# Designing a nanobody against a DUF4288 domain-containing protein

The target is a DUF4288 domain-containing protein from a Planctomycetaceae bacterium: MSRYYNMTVTVTGAAAEHRDAVKAAAEAEWSFDDWNEYDGALTASADGKLCAGETDRQFAERLARFIWTANRGPCQVEVKAAYLEDLPYEEFLLEEEDYARLMP

The starting binder is a nanobody, numbered sequentially along its chain: QVQLQESGGGLVQAGGSLRLSCAASGRDFIIRIMGWFRQAPGKEREFVAAVIWSDGSTYNADSVKGRFTISRDNAKNTVSLQMNSLKPEDTAVYYCAALVGDIRTNLPYDYWGQGTQVTVSS

The predicted pose of the binder on its target:
Amino acid sequence: MSRYYNMTVTVTGAAAEHRDAVKAAAEAEWSFDDWNEYDGALTASADGKLCAGETDRQFAERLARFIWTANRGPCQVEVKAAYLEDLPYEEFLLEEEDYARLMP
Amino acid sequence: QVQLQESGGGLVQAGGSLRLSCAASGRDFIIRIMGWFRQAPGKEREFVAAVIWSDGSTYNADSVKGRFTISRDNAKNTVSLQMNSLKPEDTAVYYCAALVGDIRTNLPYDYWGQGTQVTVSS
Repeated sequence: MSRYYNMTVTVTGAAAEHRDAVKAAAEAEWSFDDWNEYDGALTASADGKLCAGETDRQFAERLARFIWTANRGPCQVEVKAAYLEDLPYEEFLLEEEDYARLMP
Repeated sequence: QVQLQESGGGLVQAGGSLRLSCAASGRDFIIRIMGWFRQAPGKEREFVAAVIWSDGSTYNADSVKGRFTISRDNAKNTVSLQMNSLKPEDTAVYYCAALVGDIRTNLPYDYWGQGTQVTVSS
């Protein structure tokens, strides 16, 4: 059975010159649109399905790696993953120390 | 600052029907997902049905498929659960739940109703 999620990503501290690339990278991985800028952060939310074999944590880490690649460096990436069948959401905060671990 | 107002629970004989309603109220929010969960004594809370607000798609747990129908009134921010062919195992507290987004920030928030008792006698 498909696992239906609402995913919300918040990116804080992305380099100003890379913000469009960061949005595009995230949009390639999940159907985000309609980005808001609030309190120095970029935030988007969208519904979609996670395919078998990928957990919401693995998705969050995959999304962060693409965002960090587009940003040409670390920034804070927060993913709130709301599974349709189990609200409340799970929260994954990925920071500079995660960048060092996940981006060889 | 969203409140969920539930109504429609009660006592019914097996084979009967009930209709639950839940209205979301507040300011500066967009509904993303709204639906129903239930919890029987001594059991974990389980998913019953939900509506994806963006396209109106509905999802039901297998245990209620064909018997329960979730519907929405988009203008009133309301979800309803029509429960037909009720069985004693449907006895539980039914909770309305919503995932909403803050319209200014896109940040998500979970809101839950206080629950309404549904009791199905055999």

All structures and outcomes here are computed, with each variant judged by how its predicted interface scores rather than by an assay.

## CDR1 and CDR3 along the target's strands

The binder's Arg32, in CDR1, hydrogen-bonds to target Ser45, while its Pro108, in CDR3, rests against target Thr8, Lys80 and Tyr89. What happens with R32Y/P108A?

Result: The variant ranks far lower than the starting design, which remains the baseline, and cannot be placed reliably on the target. Losing either arginine's flexible hydrogen-bond donor or proline's rigid ring could be responsible.

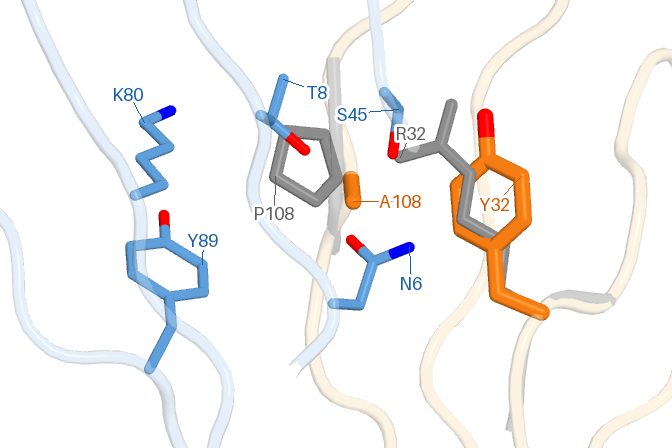
R32Y/P108A overlaid on the earlier pose near target Ser45, Thr8, Lys80 and Tyr89, with old side chains gray, new ones orange and target residues blue. These views use one predicted model apiece and draw its polar contacts as dashes; the text follows the consensus of the predictions, so the two can differ.

In CDR3, Asn106 lies against target Asn36 and Thr43, hydrogen-bonding to Asn36 and to the backbone of Asp34 and Thr43. How does N106G fare?

Result: Computed binding goes down. The pose shifts, and Gly106 makes a backbone-to-backbone hydrogen bond with target Tyr89. The binder's Phe37 loses target Glu85, and its Leu99 loses Asn6 and Ala82. In this setting, the asparagine seems to hold the loop in position.

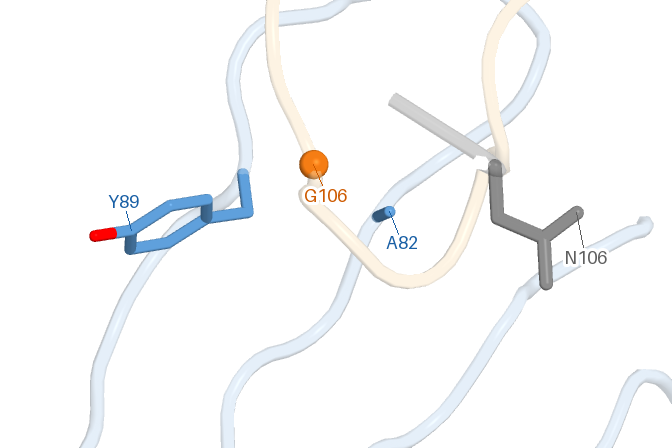
N106G near target Ala82 and Tyr89, with the old binder superimposed on the new pose.

The binder's Asp110, in CDR3, only grazes target Pro88 and Tyr89. What does R32E/D110N do, changing it together with the arginine bonded to target Ser45?

Result: This pair is inferior by the score. Asn110 gains a hydrogen bond to the backbone of target Leu87 and sits against Pro88, but Glu32 brings a negative charge close to target Asp47. Repulsion may outweigh the new contacts, though neither replacement is tested alone.

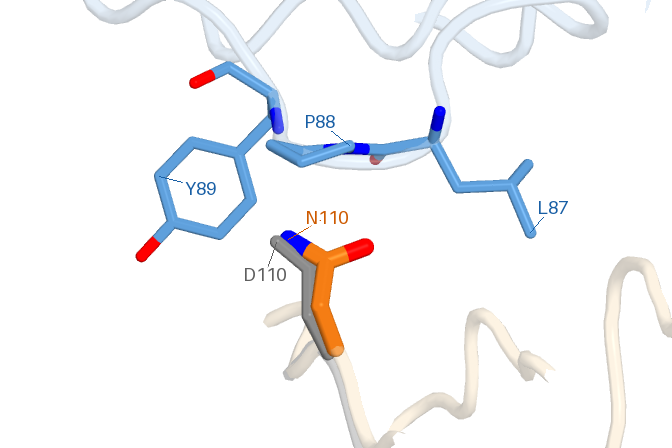
D110N beside target Leu87, Pro88 and Tyr89.

The binder's Thr105 leans on target Tyr38, next to Asn106 and its hydrogen bonds. How does the loop respond to T105I/N106R?

Result: Computed binding falls sharply, and the prediction settles on no dependable arrangement. Two small polar side chains give way to larger ones that may not fit, but their effects cannot be separated.

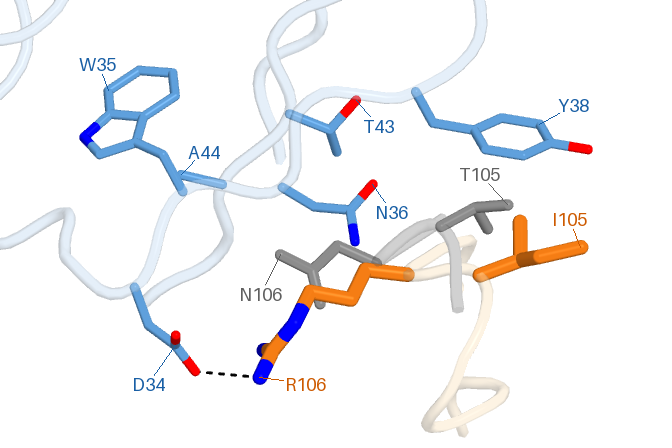
T105I/N106R with target Asp34, Asn36, Tyr38 and Thr43.

Leu107, also in CDR3, brushes target Thr10, Thr43 and Lys80. What comes of L107F?

Result: The variant ranks lower. Phe107 does settle against target Lys80, but binder Tyr59 loses target Tyr4, and binder Asn106 no longer nestles against Asn36. The larger ring may gain its contact by nudging the rest of the binder out of place.

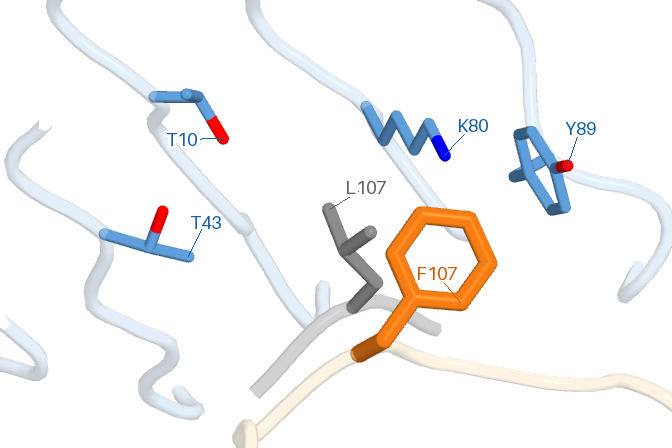
L107F among target Thr10, Thr43, Lys80 and Tyr89.

## CDR3 beside the target's Asn36 and Tyr38

The binder's Arg104 has only slight contact with target Asn36 and Tyr38. What is the effect of R104K?

Result: The ranking is essentially unchanged, so the baseline stays. Lys104 makes a backbone hydrogen bond to target Asn36. Both residues are long and positively charged, which probably makes them interchangeable here.

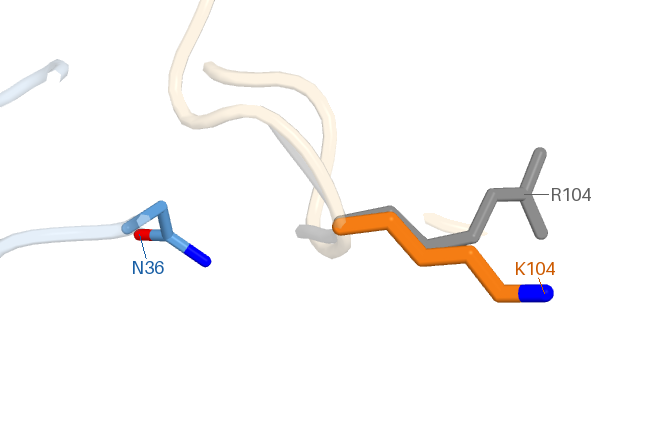
R104K next to target Asn36.

And what of R104P, which replaces the same lightly engaged arginine with proline?

Result: It is far inferior by the score, with no trustworthy placement on the target. Proline restricts the backbone and removes its amide hydrogen. Since lysine is tolerated, the likely problem is loop shape or backbone bonding, although the lost charge could contribute.

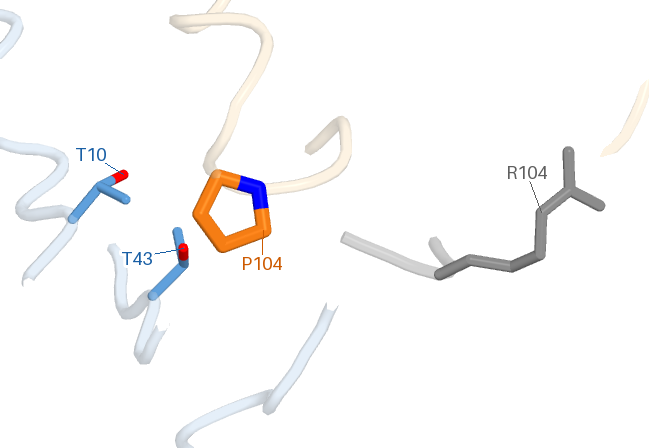
R104P overlaid on the earlier pose, with target Thr10 and Thr43.

One position along, binder Thr105 rests on target Tyr38. Where does T105N leave the design?

Result: Computed binding holds about level, and threonine stays. Asn105 gives up the Tyr38 contact and only skims target Asn36 and Thr43. That contact appears dispensable here, at least with another small polar residue in place.

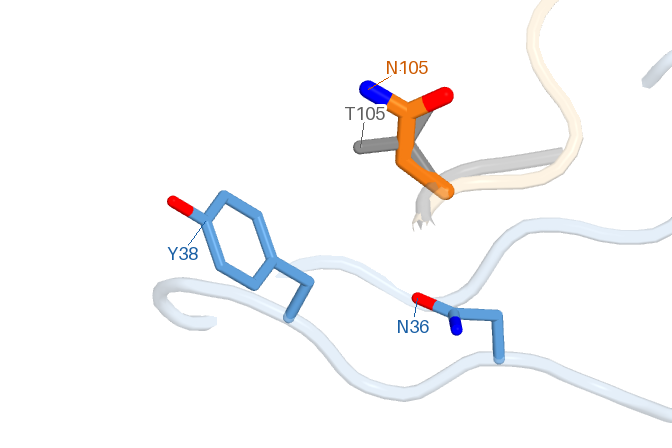
T105N near target Asn36 and Tyr38.

## Around the target's Leu84 to Tyr89 loop

The binder's Asp110 sits at the fringe of target Pro88 and Tyr89. How does D110Y compare?

Result: It ranks higher and becomes the baseline. Tyr110 lies against target Ala82, Pro88 and Tyr89, a largely nonpolar patch that plausibly suits an aromatic ring better than a carboxylate. Elsewhere, binder Ile33 gains target Tyr4 and binder Leu107 gains Thr43. In exchange, the binder loses the contacts of Leu99 with Ala82 and Thr105 with Tyr38, and the bond from Asn106 to the Asp34 backbone.

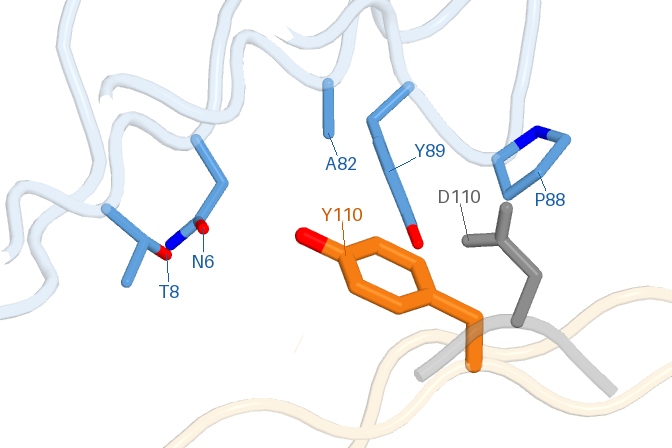
D110Y with target Ala82, Pro88 and Tyr89.

Ile33, in CDR1, now touches target Tyr4 and Leu84. What does I33L change?

Result: The score hardly moves, and isoleucine is retained. Leu33 keeps target Leu84 but lets go of Tyr4, suggesting that nonpolar contact with Leu84 matters more than the exact branching.

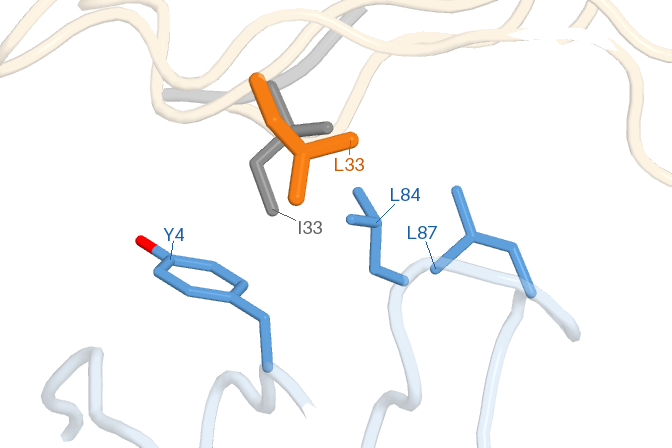
I33L beside target Tyr4, Leu84 and Leu87.

## CDR3 from position 104 to 110

In this baseline, binder Arg104 has no consistent contact with the target. How does R104K do here?

Result: It ranks about the same and is not adopted. Lys104 just reaches target Asn36, while binder Arg32 adds close contact with target Ser45. A conservative replacement at such a loosely engaged position probably has little to alter.

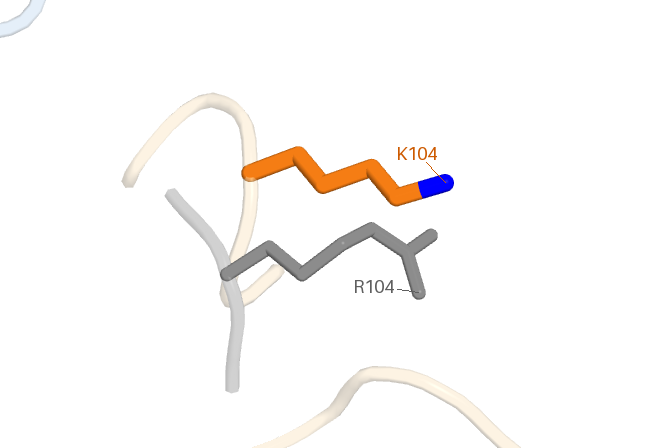
R104K, with no target residue near enough to be drawn.

By now the binder's Asn106 only grazes target Asp34 and Ser45, while its Tyr110 covers Ala82, Pro88 and Tyr89. What follows from N106G/Y110V?

Result: Computed binding goes up greatly, and both replacements enter the baseline. Gly106 lightly touches target Thr8, Asn36 and Thr43, and Val110 fits against Leu87 and Pro88. Binder Arg32 gains a hydrogen bond to target Thr8, and in CDR2, Ile52 meets target Asp47 while Ser54 hydrogen-bonds to it. The binder gives up the contacts of Ile33 with Tyr4, Ile52 with Leu84, and Leu107 with Thr43.

The smaller side chains may let the nanobody seat itself better, though neither can take sole credit. N106G ranks lower in the starting design, where it removes a well-bonded asparagine. Here those bonds are already gone, so glycine may cost less.

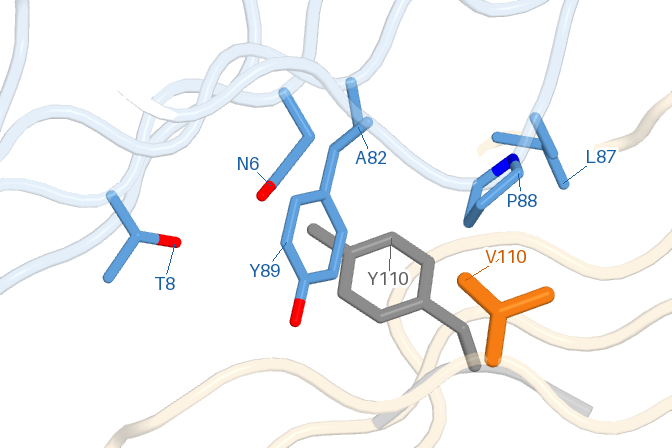
Y110V with target Ala82, Leu87, Pro88 and Tyr89.

The binder's Arg104 now makes a backbone hydrogen bond to target Asn36, and both lies against and hydrogen-bonds to Tyr38. What does R104K do in these surroundings?

Result: Once more the two rank alike, and arginine stays. Lys104 preserves the backbone bond and the contact with target Tyr38, but not the hydrogen bond to that tyrosine, which therefore seems to add little.

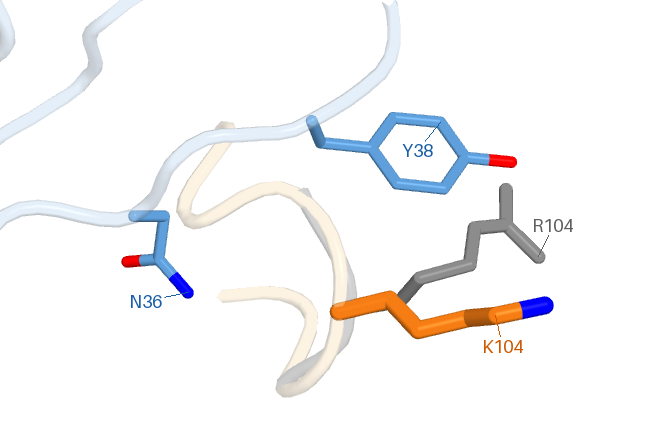
R104K against target Asn36 and Tyr38.

Binder Thr105 is again in contact with target Tyr38. What happens when T105V exchanges its hydroxyl for a methyl group?

Result: The variant is inferior by the score. Val105 touches target Thr43 instead, and binder Leu99 regains Ala82. However, hydrogen bonds disappear between binder Arg32 and Thr8, the binder's Ile103 backbone and Asn36, and binder Arg104 and Tyr38. Because valine is close to threonine in shape, and asparagine is tolerated in the starting design, a polar group here may help position the loop.

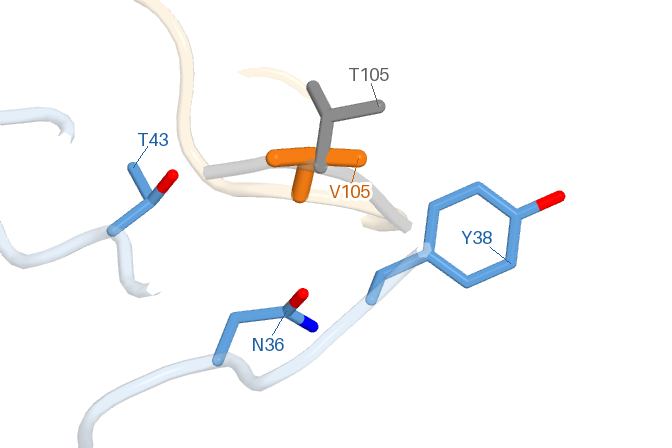
T105V among target Asn36, Tyr38 and Thr43.

## CDR2 and CDR3 across the interface

Ala50, in CDR2, touches target Leu84, while binder Arg104 engages Asn36 and Tyr38. How does A50L/R104F fare?

Result: Computed binding drops steeply. Leu50 still meets target Leu84, and Phe104 keeps the backbone bond to Asn36 and the contact with Tyr38, without a hydrogen bond to it. Elsewhere, binder Tyr59 loses Leu84, and the bonds from binder Arg32 to Thr8 and binder Ser54 to Asp47 vanish. Leucine may crowd the space around Leu84, but the phenylalanine could also be at fault.

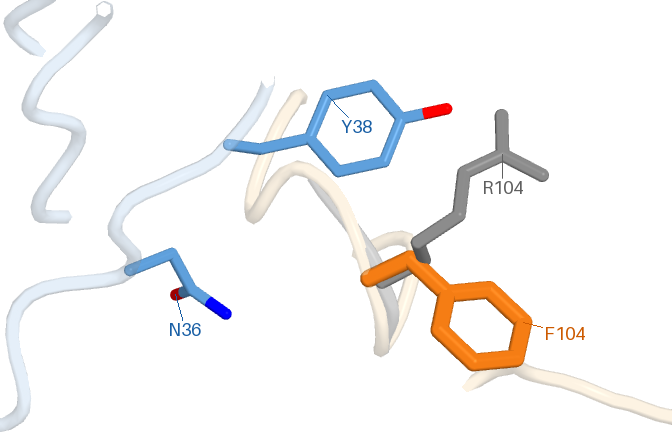
R104F beside target Asn36 and Tyr38.

The binder's Pro108 sits against target Thr8, Lys80 and Tyr89, and its Val110 against Leu87 and Pro88. What is the outcome of P108H/V110I?

Result: The pair ranks far lower, despite several new contacts. His108 touches target Thr8 and Ser45, hydrogen-bonds to Ser45 and makes a backbone bond to Lys80. Ile110 lies on Leu87 and Tyr89, and binder Ile33, Phe37 and Trp112 gain contacts along that target loop. Yet binder Arg32 loses its bonds to Thr8 and Ser45, and binder Ile52 leaves Asp47. Histidine may be displacing the arginine, although its effect is not isolated.

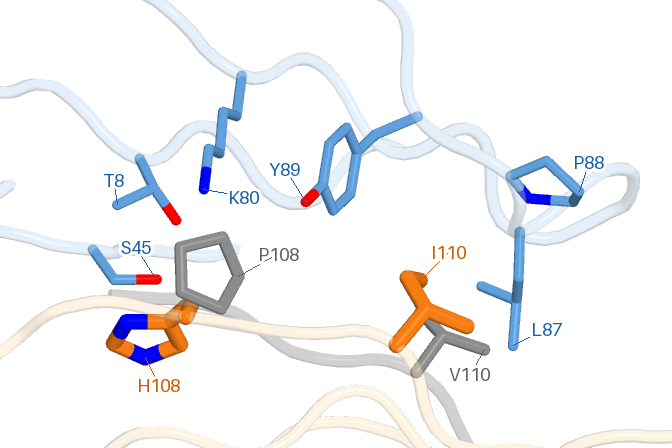
P108H/V110I with target Thr8, Ser45, Lys80, Leu87, Pro88 and Tyr89.

Tyr59, in CDR2, lies against target Tyr4 and Leu84, and Leu99, in CDR3, against target Asn6. What does Y59E/L99R bring?

Result: The variant is much inferior by the score, and no convincing complex emerges. Both replacements put a charge where an uncharged side chain meets the target, and either could be costly to bury.

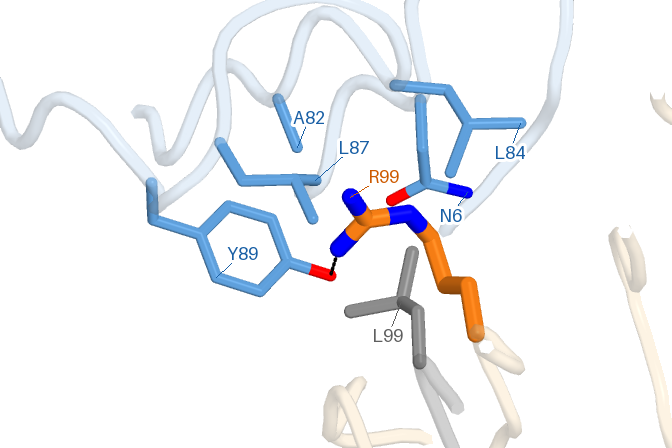
L99R with target Asn6, Ala82, Leu84, Leu87 and Tyr89.

What about Y59D alone, replacing the binder's ring that spans target Tyr4 and Leu84?

Result: Computed binding goes down a long way. Asp59 still touches target Leu84, but loses Tyr4 and sits near the like-charged Glu85. Binder Arg32 also loses its bond to Thr8. Reduced nonpolar contact and charge repulsion are the likely causes, and may apply to Glu59 too.

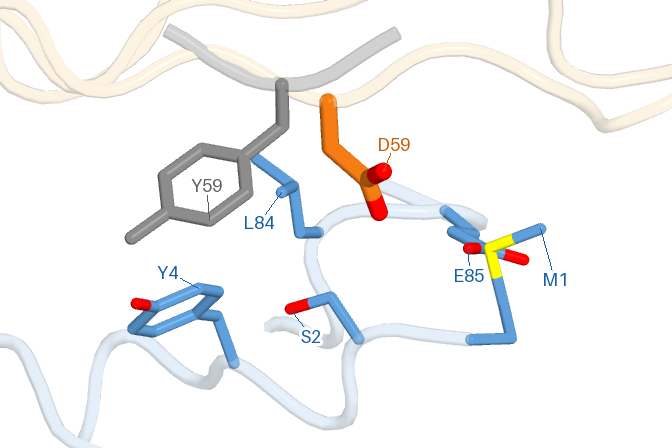
Y59D near target Tyr4, Leu84 and Glu85.

## What this target wants from a binder

The best design overall carries N106G/D110V, ranks far higher than the start and has a confidently predicted interface: QVQLQESGGGLVQAGGSLRLSCAASGRDFIIRIMGWFRQAPGKEREFVAAVIWSDGSTYNADSVKGRFTISRDNAKNTVSLQMNSLKPEDTAVYYCAALVGDIRTGLPYVYWGQGTQVTVSS

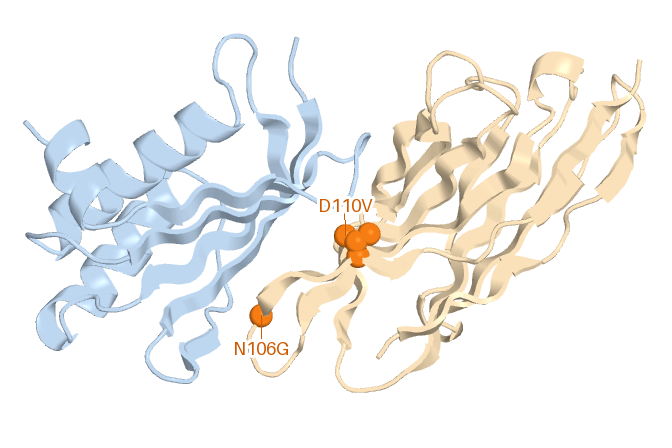
The final complex, with the target pale blue, the binder pale orange and the side chains that differ from the start as orange spheres.

The predictions favor nonpolar cover for the target loop that begins at Leu84. The binder's Ile33, Phe47, Ala50 and Tyr59 gather around Leu84, while its Phe37, Val110 and Trp112 meet Leu87. Position 110 does better with tyrosine than aspartate, and best with valine alongside Gly106. Leucine can stand in at 33, while position 59 favors its aromatic ring over an acid.

Along the target's strands, the predictions favor hydrogen bonds from binder Arg32 to Thr8 and Ser45, from binder Ser54 to Asp47, and from the backbone of binder positions 103 and 104 to Asn36. Arginine or lysine serves at 104, and a small polar residue at 105. The binder's Leu99 and Pro108 are best kept, although they are only ever changed in pairs with other residues.

The predictions disfavor acidic side chains near target Asp47 or Glu85, proline at binder position 104, valine at 105 and phenylalanine at 107. Added bulk at 50 or 108 is also suspect, on the weaker evidence of paired replacements. A new local contact is worth having only when the rest of the modelled interface holds up.